# Designing a minibinder against bacterial phosphoribosyl-AMP cyclohydrolase

Target, bacterial phosphoribosyl-AMP cyclohydrolase: MRNVKLPSLVALSLTTVFLTGCATAQSQQLQNEAGKVASQSVSPAVVDNQLLYSDVCISEREVVEAQKMWGDGIVRIGSVFSAKGDYKTEAADFIQDMYGYDLSSVLFKPTLAAKVQFRSSFDAALSYFVGDNASYSEDKGFAIKPYTNVKFENVGIINNSCSMAVAMGNYYFSDTKGGETKVEYTFAYVKDKSGKLRIVAHQSSLPYSPS

Starting binder: SKLTDEEMHEILTYLSVMKVYKEKDKKEKDEKGKEKLIELLKVYLKSEEMFEQVAKESEIGKEAAEEAVAQM

Backbone model:
């Protein structure tokens, strides 16, 4: 097994190539073209009516579909837990599929996290959903309550940027005893390289209860 | 010549996922995840310092980094 060290020639190559090529002509041309493109922009031929800001790269339909997948994922983790299956692997796959922890930090404040409020790593999120992690002793496993249904009600979706969409509203978690819990959410989504929506911000809280 | 915070964050996420697969004896997922991690490390590892950053995180990280270098 040849795992000693990388050749030092790599450092020399990087120095020579990067300093010479990038600094001079490219930045001037980009500035000129950016100004030119902005001044020549015309409204697309009016193809859609009320949905014209659907020029954004993330559609409202894609957000709704991602919400459905998220809710189904929560239900699936709970179902696997009830069947005494491997719900931890299911939750790991769910987080990897739904959240962008492999893209960047994820801004996650889940409802029940009180001591370590922000779950900015994969392990922190996994512990929130399924517990059994001594580093996060407050966690009882949100997803292994279990829940049998998750219903979304968007107040709105902001998707007028190609790079991000934001959804806010209520979701309702049904348990096995006929109970339903109303929770408020905000989700922010980006598209990964495969075109899949990934959560990069998620805040969830119980509605304020005036006393 | 260190990995950036973003590169390291990506690698740590894969290591965490693979730790679950290894703990749960998910052989197929473990092998597929290891292949993906190796390909990622072949892109990122450009120095001994970067190698050591990954290798010190876990046995999984060490094994993947060694294999990535061997495939370069």
């Amino acid at each position: 097994m040849r795992n000693v060290k990388l050749p030092s020639l790599v450092a020399l190559s990087l120095t020579t190539v990067f300093l010479t090529g990038c600094a001079t002509a490219q930045s001037q041309q980009l500035q000129n073209e950016a100004g030119k493109v902005a001044s020549q922009s015309v409204s697309p031929a009016v193809v859609d009516n009320q949905l014209l800001y659907s020029d954004v790269c993330i559609s409202e339909r894609e957000v709704v579909e991602a919400q459905k997948m998220w809710g189904d994922g929560i239900v699936r983790i709970g179902s696997v837990f009830s069947a005494k299956g491997d719900y931890k692997t299911e939750a790991a796959d769910f987080i990897q599929d739904m959240y962008g922890y492999d893209l960047s930090s994820v801004l996650f404040k889940p409802t029940l996290a009180a001591k370590v409020q922000f779950r900015s790593s994969f392990d922190a999120a996994l512990s929130y959903f399924v517990g059994d992690n001594a580093s996060y002793s407050e966690d009882k496993g949100f997803a292994i309550k279990p829940y049998t249904n998750v219903k979304f009600e968007n107040v709105g979706i902001i998707n007028n940027s190609c790079s991000m969409a934001v959804a806010m509203g209520n979701y309702y978690f049904s348990d096995t005893k006929g109970g339903e819990t109303k929770v408020e959410y905000t989700f922010a989504y980006v598209k990964d390289k495969s075109g899949k929506l990934r959560i990069v911000a998620h805040q969830s809280s119980l509605p304020y209860s005036p006393s | 010549s260190k990995l950036t915070d973003e590169e390291m964050h990506e690698i740590l996420t894969y290591l965490s996922v693979m730790k679950v697969y290894k703990e749960k004896d998910k052989k197929e997922k473990d092998e597929k995840g290891k292949e993906k991690l190796i390909e990622l490390l072949k892109v990122y590892l450009k120095s001994e310092e970067m190698f050591e950053q990954v290798a010190k995180e876990s046995e999984i990280g060490k094994e993947a980094a060694e294999e990535a270098v061997a495939q370069m």

All structures here are computed, and every change in binding is a prediction that no experiment has checked.

## The first helix and the edges of the interface

Problem: In the binder's first helix, Thr13 hydrogen-bonds to the backbone of target Tyr101 and lies against target Tyr101, Asp102 and Phe122. Binder Glu48, in the third helix, grazes target Val4 and Leu6. What do T13F and E48T do?

Solution: Predicted binding is greatly reduced from the start, and the binder has no reliable placement. Phenylalanine lacks the hydroxyl and may crowd the site, though either replacement could be responsible.

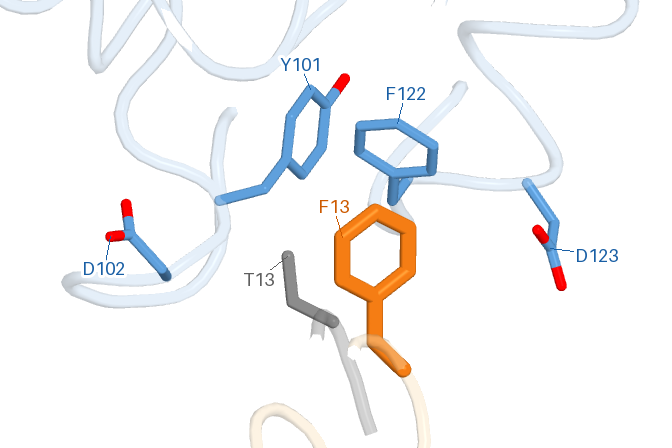
T13F on the earlier pose, with the old side chain gray, the new one orange, and target Tyr101, Asp102, Phe122 and Asp123 blue. These views use one predicted model apiece and draw its polar contacts as dashes; the text goes by what most predictions agree on, which may be fewer bonds.

Problem: Binder Glu23, further along the first helix, forms a salt bridge with target Lys88. What if E23Q accompanies T13M, at the contact with target Tyr101?

Solution: The predicted loss is large, with no dependable pose. Methionine cannot supply threonine's hydrogen bond and glutamine has no charge, so both may contribute.

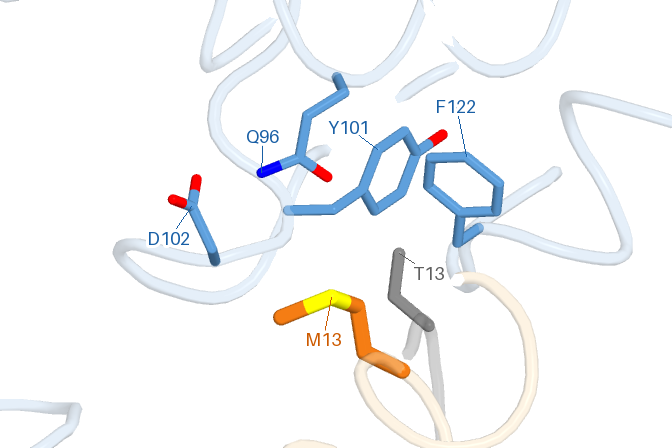
T13M beside target Gln96, Tyr101, Asp102 and Phe122.

Problem: The binder's loop residue Lys46 brushes target Leu6 and Val10, while its Glu48 skims target Val4 and Leu6. How do K46I and E48Y fare?

Solution: This step is predicted to destabilize the complex severely, and its geometry becomes uncertain. More hydrophobic side chains might seem suited to these neighbors, and the faint original contacts do not explain the result.

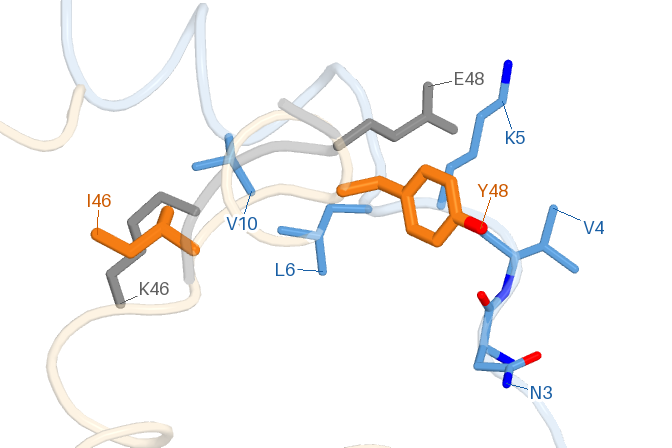
K46I and E48Y on the earlier pose, near target Asn3, Val4, Lys5, Leu6 and Val10.

Problem: Binder Lys29, in the second helix, makes a salt bridge with target Asp93. What follows from K29I together with K46M, at the light contact with target Leu6 and Val10?

Solution: The variant is predicted to bind far worse and finds no convincing position. Leaving the aspartate without its positive partner is a plausible cause.

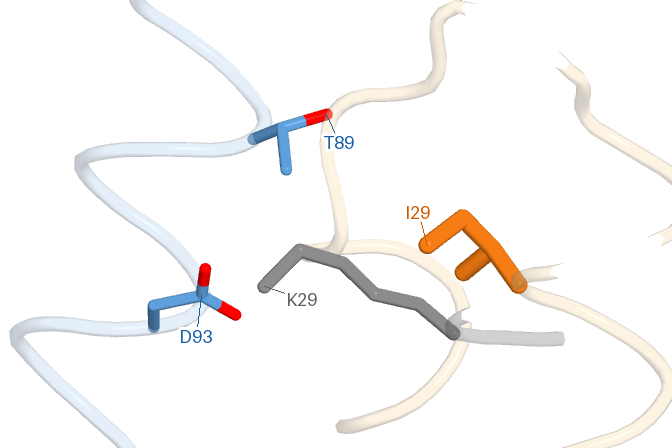
K29I on the earlier pose, facing target Thr89 and Asp93.

## Along the first helix

Problem: Binder Glu6 and Glu7, early in the first helix, make no lasting target contact. What is the effect of E6L and E7Q?

Solution: Predicted binding is improved, and this variant replaces the start as the incumbent, the design on which further steps build. The binder shifts, with its Leu6 resting against target Ser104 and its Gln7 still free. The added contact may help, as may less negative charge near target Asp102.

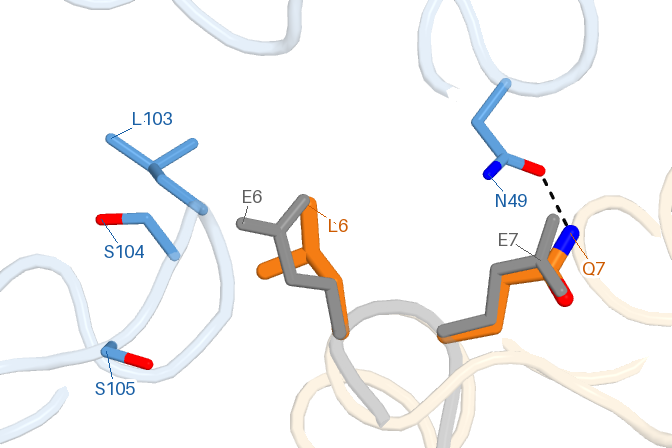
E6L and E7Q near target Asn49, Leu103, Ser104 and Ser105, with the old binder laid onto the new pose.

Problem: Binder Val17 nestles against target Gln96 and Phe122. The binder's loop residue Lys26 touches target Thr89 and forms a salt bridge with target Asp86. What comes of V17E and K26R?

Solution: The pair is predicted to be highly damaging, and no clear pose emerges. Arginine keeps the positive charge, so the likelier cause is a carboxylate placed against the target's phenylalanine ring.

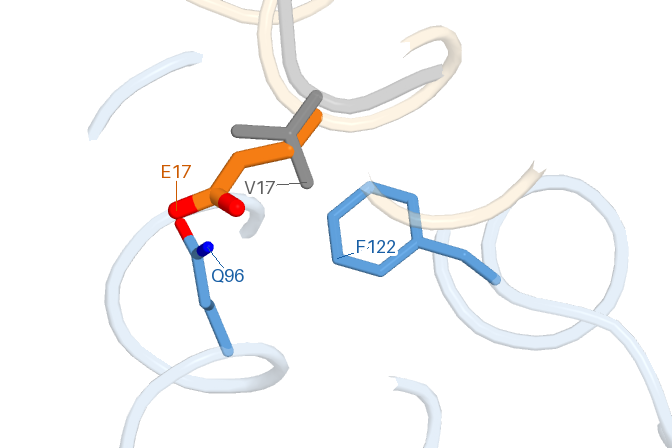
V17E on the earlier pose, beside target Gln96 and Phe122.

Problem: Binder Tyr44, in the second helix, has no steady target partner. What happens when Y44S joins T13I, at the hydrogen bond to target Tyr101?

Solution: Predicted binding falls steeply and the placement is unresolved. Isoleucine branches like threonine but has no hydroxyl, which may matter. Losing the tyrosine could also disturb the binder's fold.

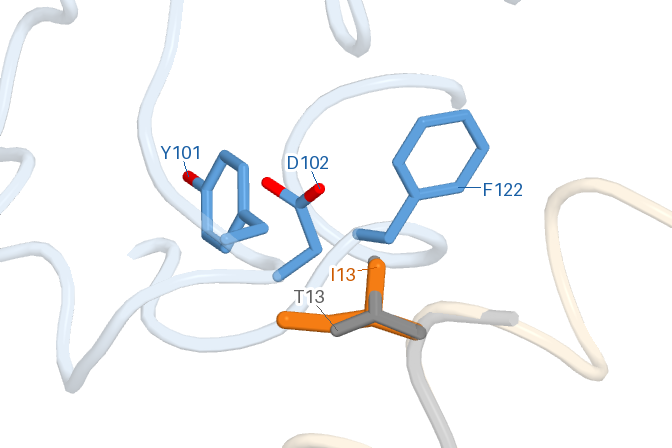
T13I on the earlier pose, with target Tyr101, Asp102 and Phe122.

Problem: Binder Tyr14 only just reaches target Asp102, and binder Glu23 pairs with target Lys88. How do Y14E and E23Q compare with the incumbent?

Solution: They bring a large predicted loss. Binder Glu14 sits close to target Asp102, where like charges probably repel. In the shifted pose, binder Gln23 has no steady contact and binder Val20 leaves target Lys88. A new salt bridge from binder Lys36 to target Asp102 apparently cannot compensate.

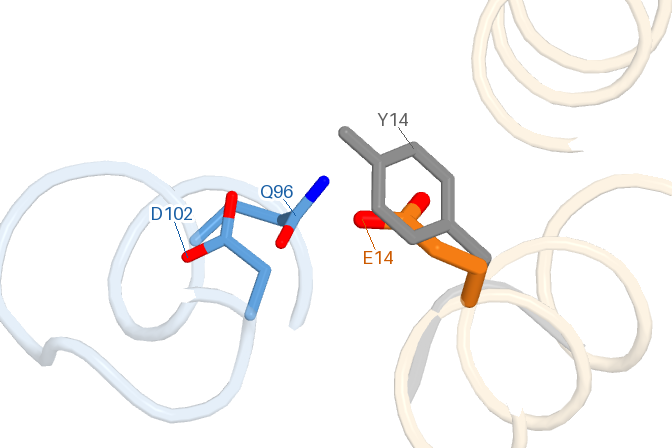
Y14E near target Gln96 and Asp102.

Problem: Binder Lys24 leans on target Asp86 and Lys88. What results from K24H plus T13S, beside target Tyr101, Asp102 and Phe122?

Solution: Predicted binding is sharply reduced, with no trustworthy pose. Serine keeps a hydroxyl, so threonine's methyl group may matter too, unless the histidine accounts for the loss.

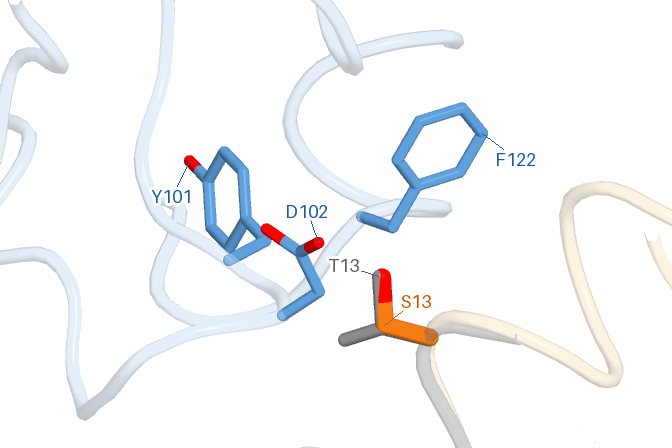
T13S on the earlier pose, among target Tyr101, Asp102 and Phe122.

Problem: Binder Glu10 lies against target Asp102, and binder Val17 against target Gln96 and Phe122. What do E10P and V17R change?

Solution: They are predicted to destabilize the complex greatly, leaving its arrangement unclear. Proline may distort the first helix, and arginine is probably too long and polar for the valine's site.

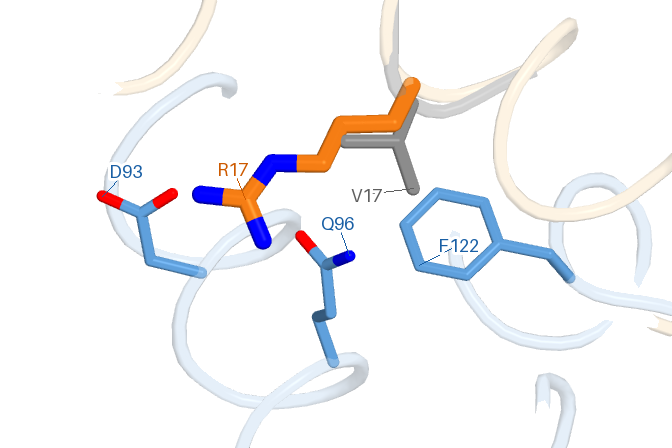
V17R on the earlier pose, near target Asp93, Gln96 and Phe122.

Problem: Binder Ser16 touches target Phe122 and hydrogen-bonds to target Asp123. How does S16N fare with V17L, at the adjacent contact with target Gln96 and Phe122?

Solution: The variant is predicted to bind worse. As the pose shifts, binder Asn16 touches target Asp123 but loses the hydrogen bond and the phenylalanine contact. Binder Leu17 keeps valine's partners and adds target Ala92, while binder Tyr14 gains a hydrogen bond to target Asp102. These additions may not repay the loss of serine's close fit.

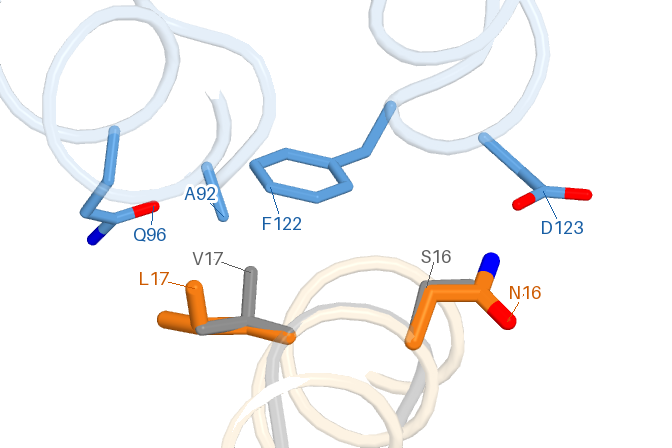
S16N and V17L near target Ala92, Gln96, Phe122 and Asp123, with the old binder laid onto the new pose.

## Around the target's Tyr101–Ser105 loop

Problem: Binder His9 hydrogen-bonds to the backbone of target Tyr101 and Ser104 and touches target Ser105. What if H9E is combined with K24Q, at the contact with target Asp86 and Lys88?

Solution: A large predicted loss follows, and the binder cannot be placed reliably. Glutamate cannot donate hydrogen bonds as histidine can, and both replacements make the binder more negative near target aspartates. Either effect could contribute.

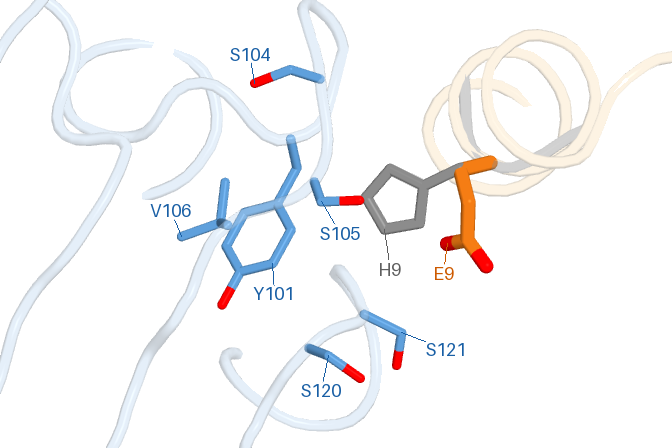
H9E on the earlier pose, near target Tyr101, Ser104, Ser105 and Ser120.

Problem: Binder Glu10 abuts target Asp102, while binder Gly33, in the second helix, has no steady contact. What do E10I and G33N bring?

Solution: Predicted binding is greatly improved, and both replacements enter the incumbent. Binder Ile10 fits against target Asp102 and Leu103, probably trading charge repulsion for hydrophobic contact, and binder Asn33 hydrogen-bonds to target Gln96. Their contributions cannot be separated. The pose also moves: binder Tyr14 gains a hydrogen bond to target Asp102 and binder Lys24 a salt bridge with target Asp86, while binder Val20 and Glu23 lose their interactions with target Lys88.

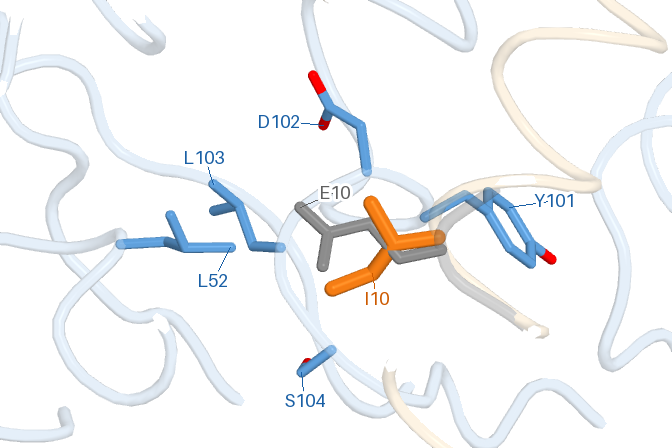
E10I near target Leu52, Tyr101, Asp102, Leu103 and Ser104, with the old binder laid onto the new pose.

Problem: Binder Tyr14 now hydrogen-bonds to target Asp102, whereas binder Lys32, in the second helix, has no lasting partner. What is the effect of Y14F and K32R?

Solution: Though conservative, the pair is predicted to be very damaging and yields no credible pose. The missing tyrosine hydroxyl is a possible cause, but this step does not isolate it.

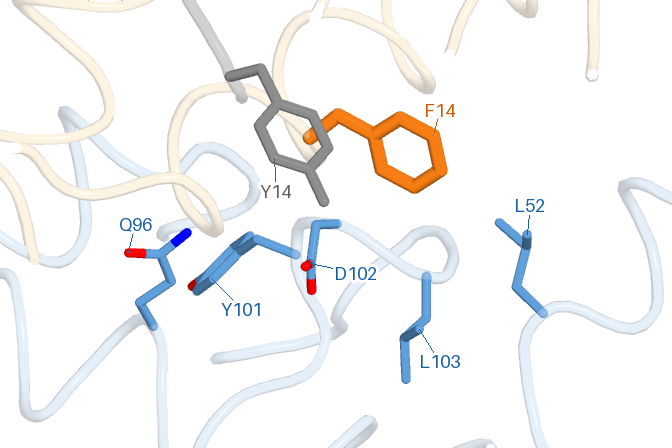
Y14F on the earlier pose, near target Gln96, Tyr101, Asp102 and Leu103.

Problem: Binder His9 and Thr13 both hydrogen-bond to the backbone of target Tyr101, and the histidine also to that of target Ser104. What happens with H9Y and T13V?

Solution: Predicted binding is much reduced and the pose is uncertain. Valine keeps threonine's shape without its hydroxyl, and tyrosine reaches further than histidine, so the backbone bonds probably cannot form.

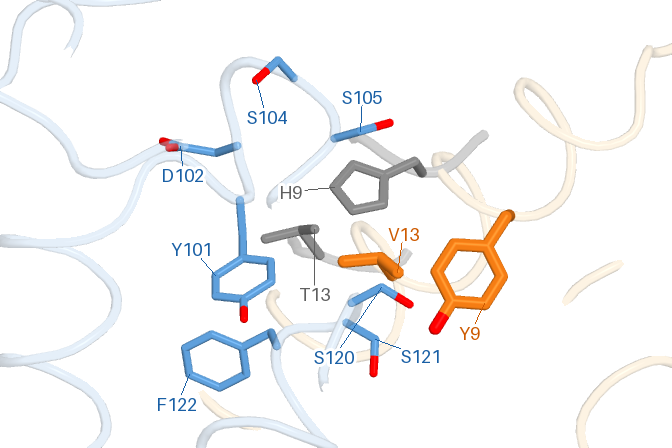
H9Y and T13V on the earlier pose, with target Tyr101, Asp102, Ser104, Ser105 and Phe122.

Problem: Binder Ile10 meets target Asp102 and Leu103, while binder Ile60, in the fourth helix, makes no steady contact. How do I10Q and I60E fare?

Solution: The variant is predicted to bind far worse, without a settled position. Glutamine may weaken the hydrophobic contact, and the new glutamate could unsettle the binder's own packing.

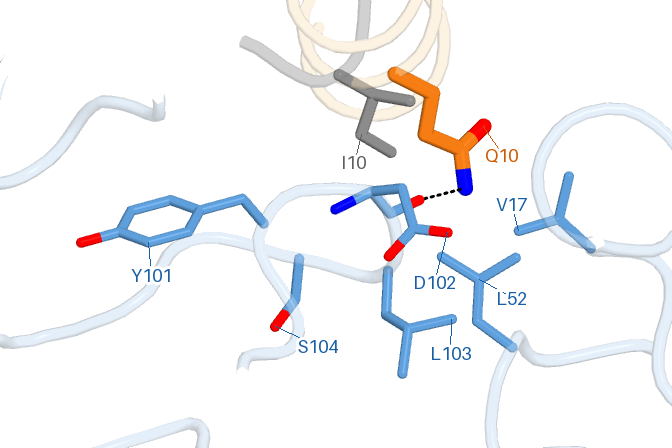
I10Q near target Leu52, Tyr101, Asp102, Leu103 and Ser104.

Problem: Binder Tyr14 hydrogen-bonds to target Asp102, and binder Ser16 to target Asp123 while touching target Phe122. What follows from Y14P and S16W?

Solution: The predicted loss is large. Binder Pro14 merely grazes target Gln96, and binder Trp16 meets target Asp123 without a hydrogen bond. The binder slides, its Leu6 moving from target Ser104 to Ser105 and its His9 losing target Tyr101. Proline's strain on the helix and tryptophan's bulk may both push it out of register.

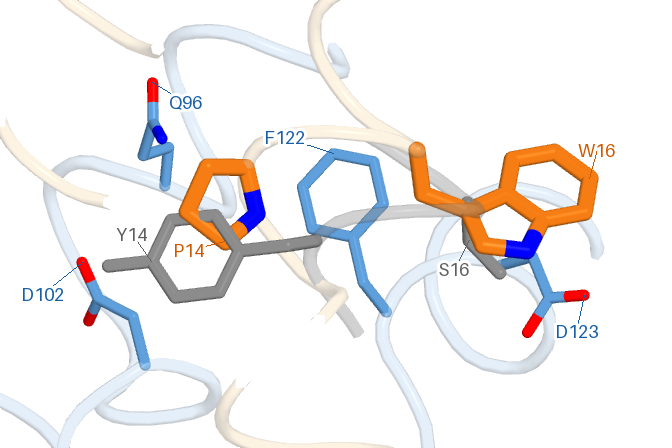
Y14P and S16W with target Gln96, Asp102, Phe122 and Asp123.

## The turn into the second helix

Problem: Neither binder Asp25, in the loop, nor binder Asp30, in the second helix, holds a target contact. What do D25G and D30Y do?

Solution: They are predicted to be advantageous and are carried forward. Neither new residue steadily touches the target, but the pose shifts. Binder Val20 regains target Lys88, binder His9 keeps its hydrogen bonds but loses its packing, and binder Tyr14 loses its hydrogen bond to target Asp102, suggesting that bond is dispensable here. The contacts do not readily explain the gain; an easier turn or less negative charge might.

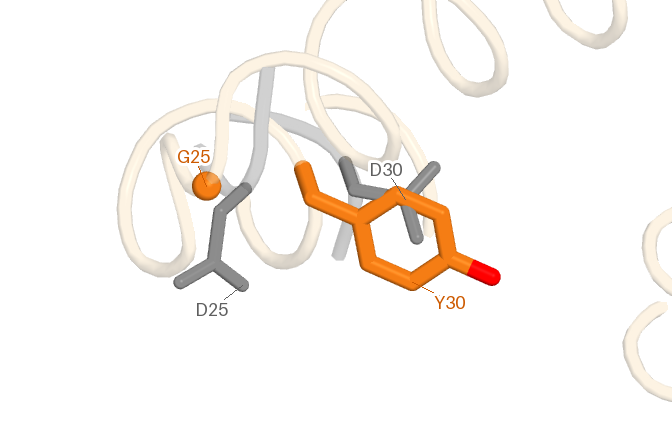
D25G and D30Y, with no target residue close enough to be drawn.

## The whole interface

The best design carries E6L, E7Q, E10I, D25G, D30Y and G33N, and is predicted to bind far better than the start, with a confidently modeled interface.

Final binder: SKLTDLQMHIILTYLSVMKVYKEKGKKEKYEKNKEKLIELLKVYLKSEEMFEQVAKESEIGKEAAEEAVAQM

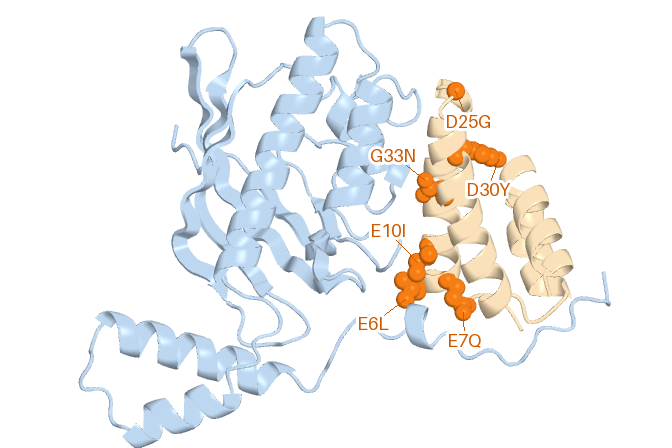
The final complex, with the target pale blue, the binder pale orange and side chains that differ from the start as orange spheres.

The predictions favor an interface carried by the binder's first helix. Its His9 and Thr13 hydrogen-bond to the backbone of the target's Tyr101–Ser105 loop, and its small Ser16 to target Asp123. Hydrophobic binder residues surround these bonds: Leu6 on target Ser104, Ile10 on target Leu103, Tyr14 on target Asp102, the compact Val17 on target Phe122, and Val20 on target Lys88.

Further along, the models favor positive charges and hydrogen-bond donors: binder Lys24 and Lys26 for target Asp86, binder Tyr21 and Lys29 for target Asp93, and binder Asn33 for target Gln96. At the edge, binder Val69 and Met72 offer nonpolar surface to target Val4, Leu6 and Pro7.

The predictions disfavor acidic side chains near target Asp102 and, in the binder, charge at position 17, bulk at 16, proline in the first helix and every tested alternative to His9 or Thr13. Because all replacements come in pairs, these preferences for single positions remain inferences.